Reshaping a minibinder against the FAD-binding domain of a flavohemoprotein

The starting design was a helical minibinder of 94 residues that rested mainly by its fourth helix on the FAD-binding FR-type domain of the flavohemoprotein from Photorhabdus laumondii subsp. laumondii. All structures and outcomes described here were computed, not measured, and each design was judged at its predicted interface.

Starting binder: SSRAAAAADEMRELFVAAEETGDVASLRSGLVSAFSRLADALGDDDVARYARRAERVPVDDDVDDDDIYFRLYIIFLQFLAYVGIDEDDDFRRR

Target domain: RGLRPFRINRKEVKSEVICSFEFAPQDGGKVMDYKPGQYLSIYLQDDSFANREIRQYSLTAAPNGSSYRIAIKREPQGIVSNHMHDKMQEGDTVWLTAPRGDFFLD

Along that helix, the binder's Tyr69, Phe70 and Tyr73 gathered around target Ile18, with Phe70 also covering Ala71, Ile72 and Lys73. Further on, Leu77 met target Thr60, Gln78 met Gly37, and Ala81 lay against Pro36, Ala61 and Ala62. The binder's Asp64 and Asp88 formed salt bridges with target Lys73 and Arg69 respectively, while its Asp67 sat near the like charge of target Glu75. Each step edited the binder and was compared with the reference, the best design up to that point.

The first step, Phe70→Tyr, came out ahead in the prediction and became the reference. Tyrosine kept the ring's contacts with target Ile18, Ala71, Ile72 and Lys73 and added a hydrogen bond to the backbone of Ala71. That bond probably explains the gain, since a hydroxyl can satisfy an exposed backbone group without sacrificing aromatic packing. Elsewhere, Gln78 loosened from target Gly37.

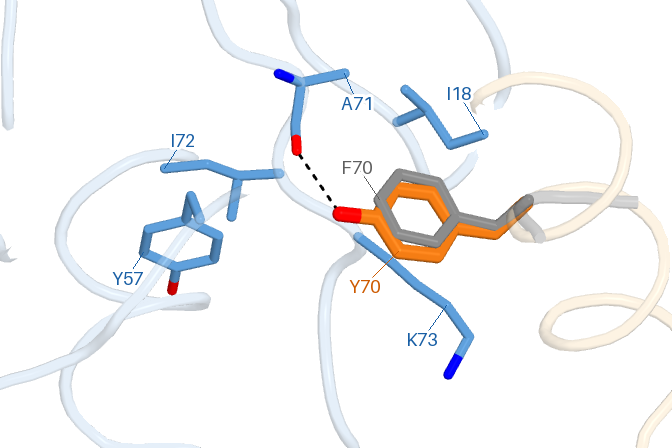
Phe70→Tyr beside target Ile18, Ala71, Ile72 and Lys73, with the old side chain gray, the new one orange and target residues blue. Each close-up shows one of several predicted models, with close polar atoms joined by dashes; the text goes by what most predictions agree on, which may be fewer bonds.

Glu19→Phe, in the first helix, came out behind and was dropped. The glutamate had only grazed target Lys14 and Ser15, and the variant could not be placed reliably. A large hydrophobic ring may suit this polar edge poorly.

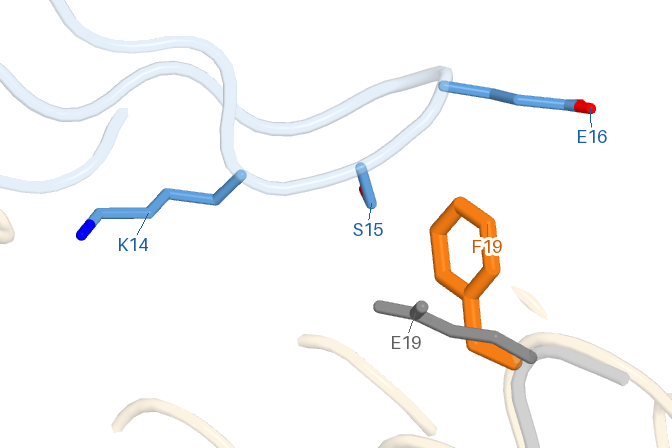
Glu19→Phe, laid onto the earlier pose, near target Lys14, Ser15 and Glu16.

Arg93→Lys left the prediction about level, and the reference stood. Neither side chain held a lasting contact with the target from this terminal loop, and the positive charge was conserved, so the interface had little to register.

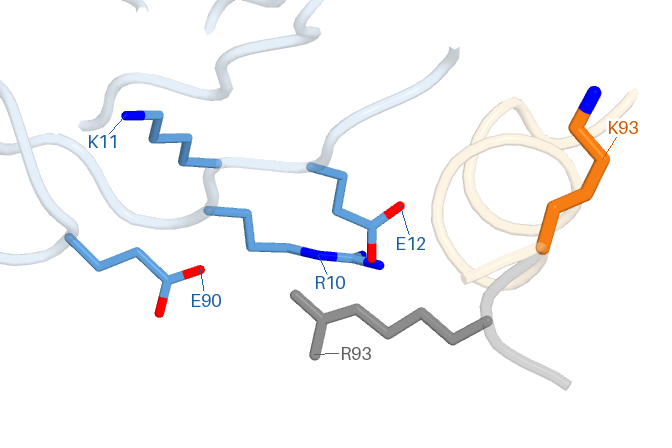
Arg93→Lys, shown with target Arg10, Lys11 and Glu12.

With Tyr50→Arg, in the third helix, the design fell behind and was set aside. The tyrosine had brushed target Pro36, whereas the arginine lay against Leu105, as the binder's Arg53 now did too. The added contacts did not help, perhaps because they brought charged side chains to a hydrophobic residue.

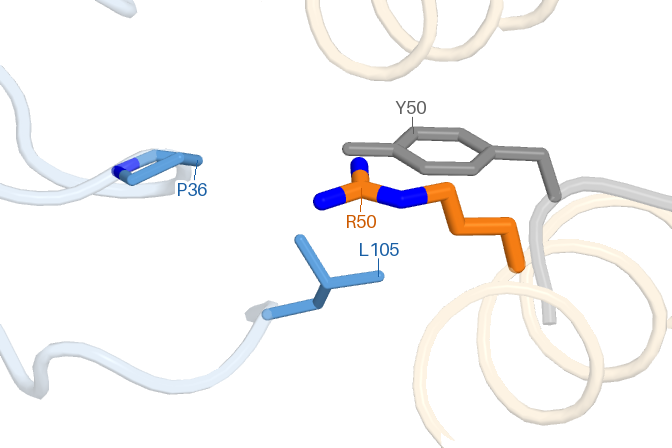
Tyr50→Arg near target Pro36 and Leu105.

Ile74→Asn, in the fourth helix, came out far behind and was discarded. Isoleucine had made only light contact with target Ser58, Thr60 and Ala71, yet the variant's placement became uncertain. Asparagine is polar and a poor helix former, so it may have unsettled the middle of the main binding helix.

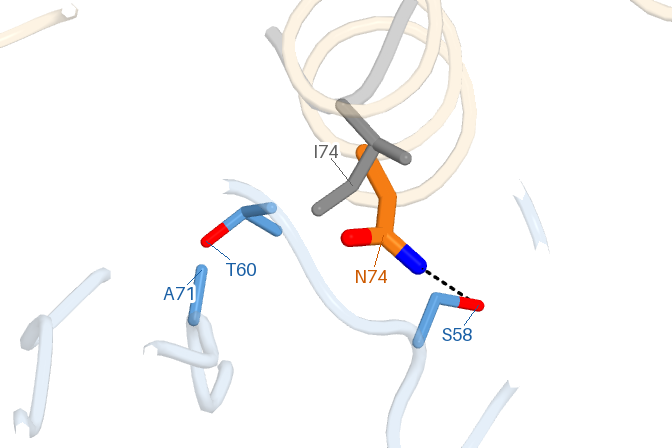
Ile74→Asn facing target Ser58, Thr60 and Ala71.

The next step combined Glu19→Ala with Tyr70→Phe, and the prediction put it far behind, leaving the reference in place. No dependable pose emerged. Phenylalanine removed the hydroxyl available to bond with target Ala71, and alanine removed an acid near target Lys14. The starting design had docked with Phe70, however, so the missing hydroxyl seems an incomplete explanation, and neither edit can take the blame alone.

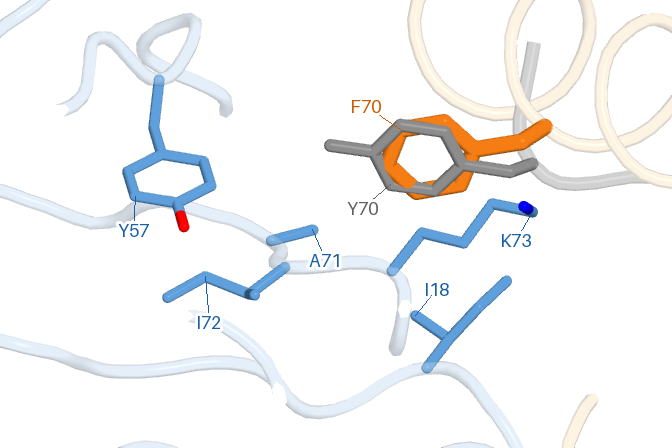
Tyr70→Phe beside target Ile18, Ala71, Ile72 and Lys73.

Tyr69→Trp finished behind the reference and was not kept. Tryptophan still leaned on target Ile18, but the neighbouring Tyr70 lost touch with target Ile72. The larger ring may have nudged that neighbour out of its best position while adding nothing itself.

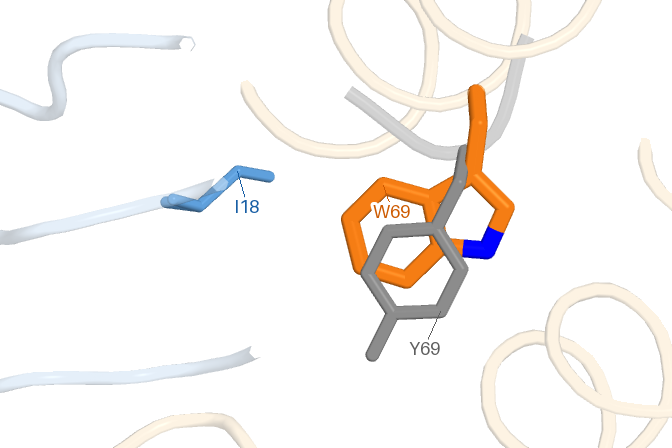
Tyr69→Trp next to target Ile18.

Asp89→Tyr, in the fifth helix, made no appreciable difference and was not carried forward. The aspartate had no consistent partner, while the variant formed a backbone hydrogen bond to target Lys14. Such a bond at the margin, possibly just replacing one to water, was evidently not enough.

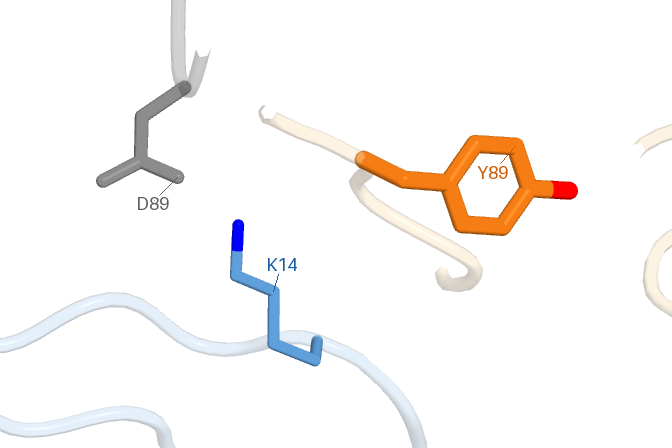
Asp89→Tyr near target Lys14, with the old binder laid onto the new pose.

Arg53→Leu and Tyr73→Phe, made together, came out behind, and both were dropped. In the third helix, Leu53 skimmed target Phe103 and Leu105, where arginine had made no lasting contact. Phe73 kept the tyrosine's contacts with target Lys14 and Ile18, and the binder's Arg49 gained a salt bridge to target Asp106. These contacts do not explain the setback or assign it to either edit.

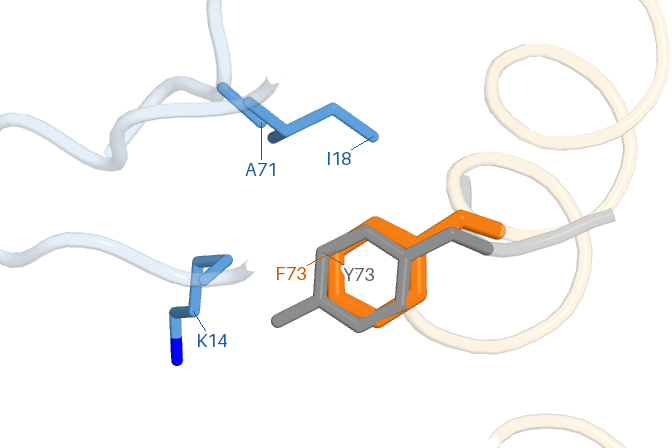
Tyr73→Phe with target Lys14, Ile18 and Ala71.

Gln78→Thr moved the design ahead in the prediction and gave a new reference. Glutamine had been in loose contact with target Gly37, Ser58, Leu59 and Thr60, whereas threonine settled against Gly37. In the third helix, Tyr50 now met target Phe103 and Phe104, and Arg53 met Phe103. A glycine leaves the target's backbone exposed, and a short side chain opposite it may have let the binder sit closer.

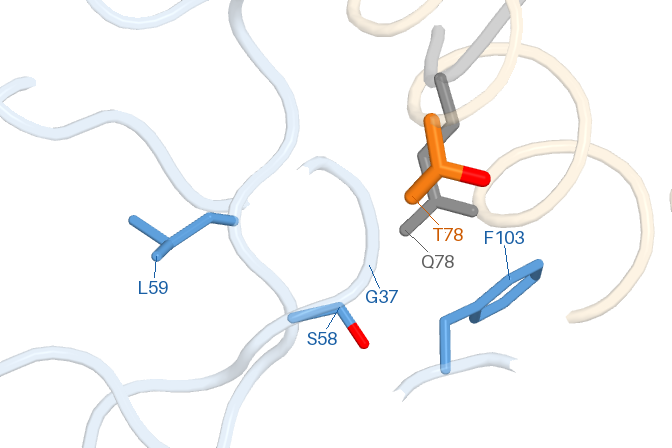
Gln78→Thr among target Gly37, Ser58, Leu59 and Phe103.

Ala81→Gln came out far behind, so the reference was retained. Alanine had fitted against target Pro36, Ala61 and Ala62, and with glutamine the prediction found no trustworthy arrangement. On this evidence alone, the site looked too tight for a longer side chain.

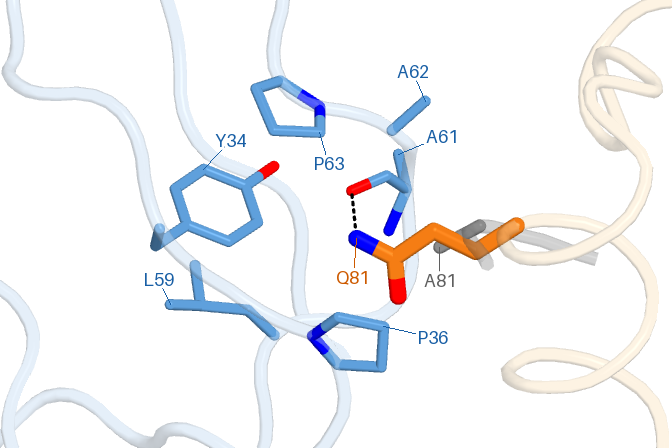
Ala81→Gln near target Pro36, Leu59, Ala61 and Ala62.

Ala81→Gln was then paired with Asp90→Leu, and the pair came out ahead, becoming the reference. Gln81 kept the alanine's contacts, added target Thr60 and hydrogen-bonded to the backbone of Leu59, so the site had room after all. The binder's Glu87 gained a salt bridge to target Lys14, Thr78 shifted from Gly37 to Pro36, and Tyr50 and Arg53 left Phe103. Position 90, in the fifth helix, had no regular target contact with either residue. Since it was the only difference from the previous step, leucine presumably acted indirectly, perhaps by steadying an acid-rich stretch of the binder.

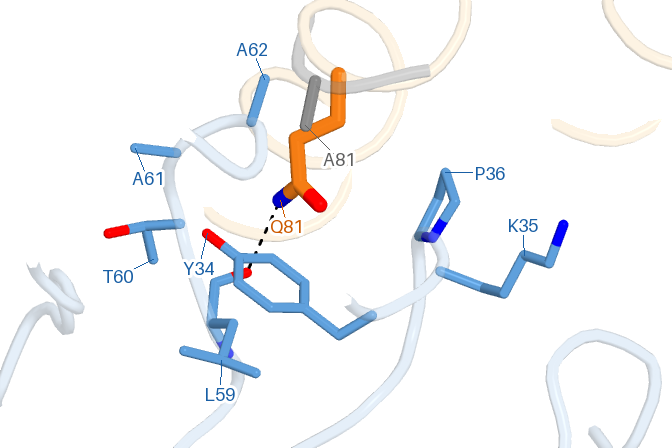
Ala81→Gln with target Pro36, Leu59, Thr60, Ala61 and Ala62.

Ile75→Thr also came out ahead in the prediction and was adopted. Although it lay in the main binding helix, neither residue engaged the target consistently. The contacts offer no explanation, and an effect on the binder's own packing is only a possibility.

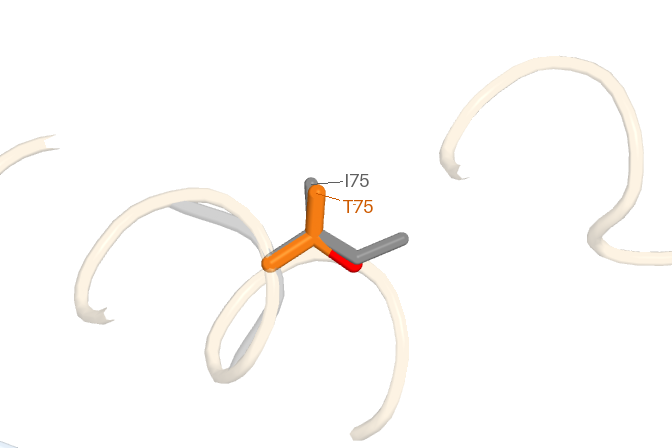
Ile75→Thr, with no target residue close enough to be drawn.

Gln81→Asn put the design far behind and was rejected. Asparagine still lay against target Pro36, Ala61 and Ala62, but it lost Thr60 and bonded to the backbone of Ala61 instead of Leu59. The amide was the same, only a methylene shorter, which suggests that reach and the choice of partner mattered more than simply having a hydrogen bond.

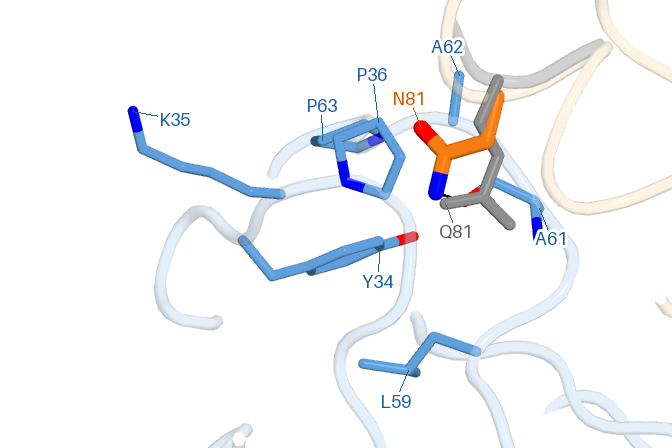
Gln81→Asn with target Pro36, Leu59, Ala61 and Ala62.

After Tyr69→Ile the prediction was essentially unchanged, and tyrosine stayed in the reference. Isoleucine gave up the contact with target Ile18 at no evident cost. Taken with the tryptophan result, this suggested that the binder's position 69 contributed little to the interface but could interfere when enlarged.

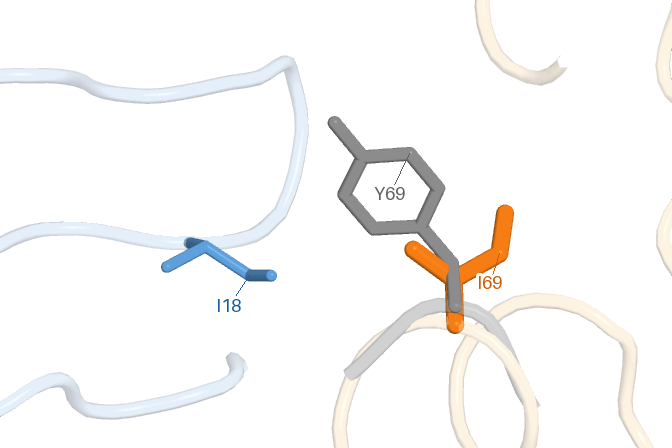
Tyr69→Ile next to target Ile18.

Ile74→Trp landed far behind and was not retained. The light contacts with target Ser58, Thr60 and Ala71 gave way to an unresolved pose. With both a small polar residue and a bulky aromatic faring badly, this position appeared to need a hydrophobic side chain of moderate size.

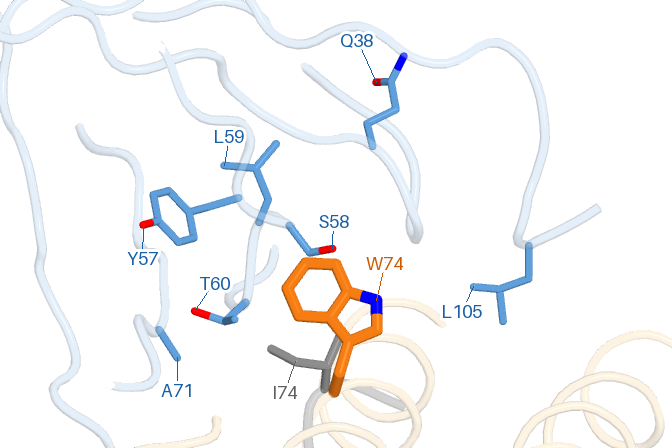
Ile74→Trp, laid onto the earlier pose, near target Tyr57, Ser58, Thr60 and Ala71.

Thr78→Met came out behind, and threonine was kept. In the current reference it touched both target Pro36 and Gly37, whereas methionine reached only Gly37. Like the original glutamine, methionine is long and flexible, which supports the inference that a compact residue fits this loop better.

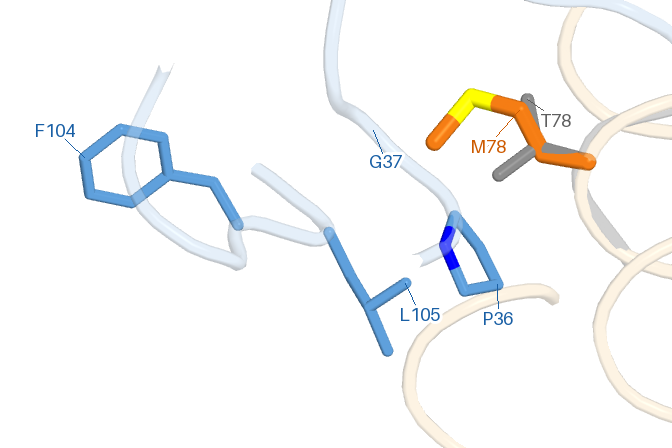
Thr78→Met near target Pro36, Gly37, Phe104 and Leu105.

The prediction placed Asp86→Ile far behind, and the edit was abandoned. From the loop after the fourth helix, the aspartate had formed a salt bridge with target Arg69, and the variant had no well-defined position on the target. Isoleucine cannot pair with that charge and may also have disturbed the loop's shape.

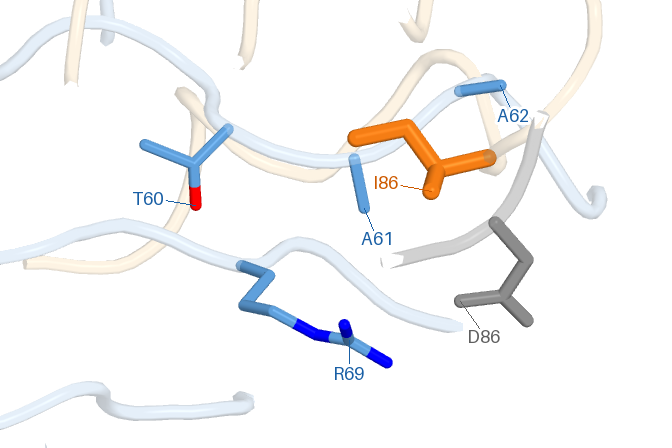
Asp86→Ile, laid onto the earlier pose, near target Thr60, Ala61, Ala62 and Arg69.

Tyr73→Lys came out far behind, leaving the reference as it was. Tyrosine had rested on target Ile18, and the lysine variant could not be docked with certainty. It probably suffered both from losing a broad ring over a hydrophobic residue and from bringing a positive charge near target Lys14.

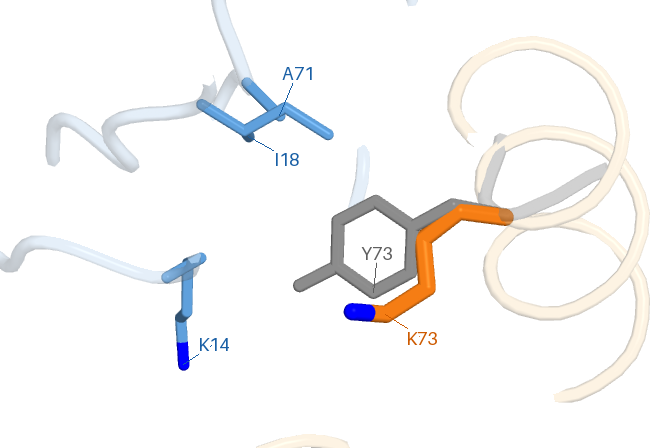
Tyr73→Lys, laid onto the earlier pose, with target Lys14, Ile18 and Ala71.

The best design overall carried Phe70→Tyr, Ile75→Thr, Gln78→Thr, Ala81→Gln and Asp90→Leu. It came out far ahead of the start in the prediction, with a confidently modelled interface.

Final binder: SSRAAAAADEMRELFVAAEETGDVASLRSGLVSAFSRLADALGDDDVARYARRAERVPVDDDVDDDDIYYRLYITFLTFLQYVGIDEDDLFRRR

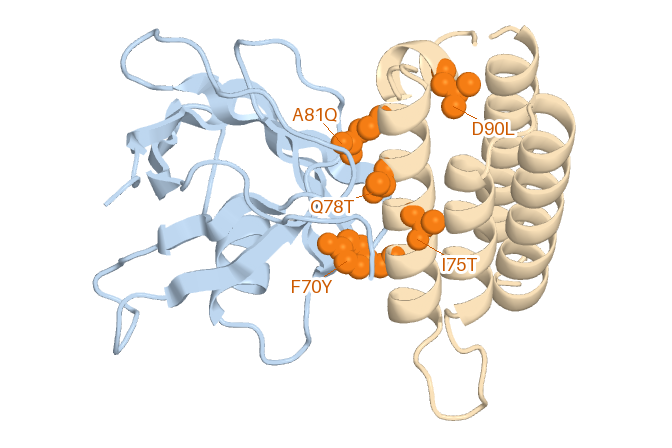
The final complex, with the target pale blue, the binder pale orange and the side chains that differ from the start shown as orange spheres.

Against this target, the predictions favored a helix that combined close packing with hydrogen bonds to exposed backbone. At one end, they favored aromatic residues over target Ile18, with the binder's Tyr70 also bonding to target Ala71 and Tyr73 alongside, while position 69 was more forgiving. In the middle they favored a moderately sized hydrophobic residue at 74, beside the untested Leu77 on target Thr60. At the other end they favored a compact threonine at 78 against target Pro36 and Gly37, and a glutamine at 81 long enough to reach the backbone of target Leu59, though that glutamine succeeded only with Leu90. Thr75 helped without a steady contact of its own.

Around this core, the favored design kept Tyr50 against target Phe104 and set acids opposite basic target residues: Asp86 with Arg69, Glu87 with Lys14, and Asp88 with Arg10 and Arg69. Of these acids, only Asp86 was tested. The predictions argued against extra bulk at binder positions 19, 69 and 74, asparagine at 74 or 81, long side chains at 78, positive charge at 50 or 73, and replacing the acid at 86 with a hydrophobic residue.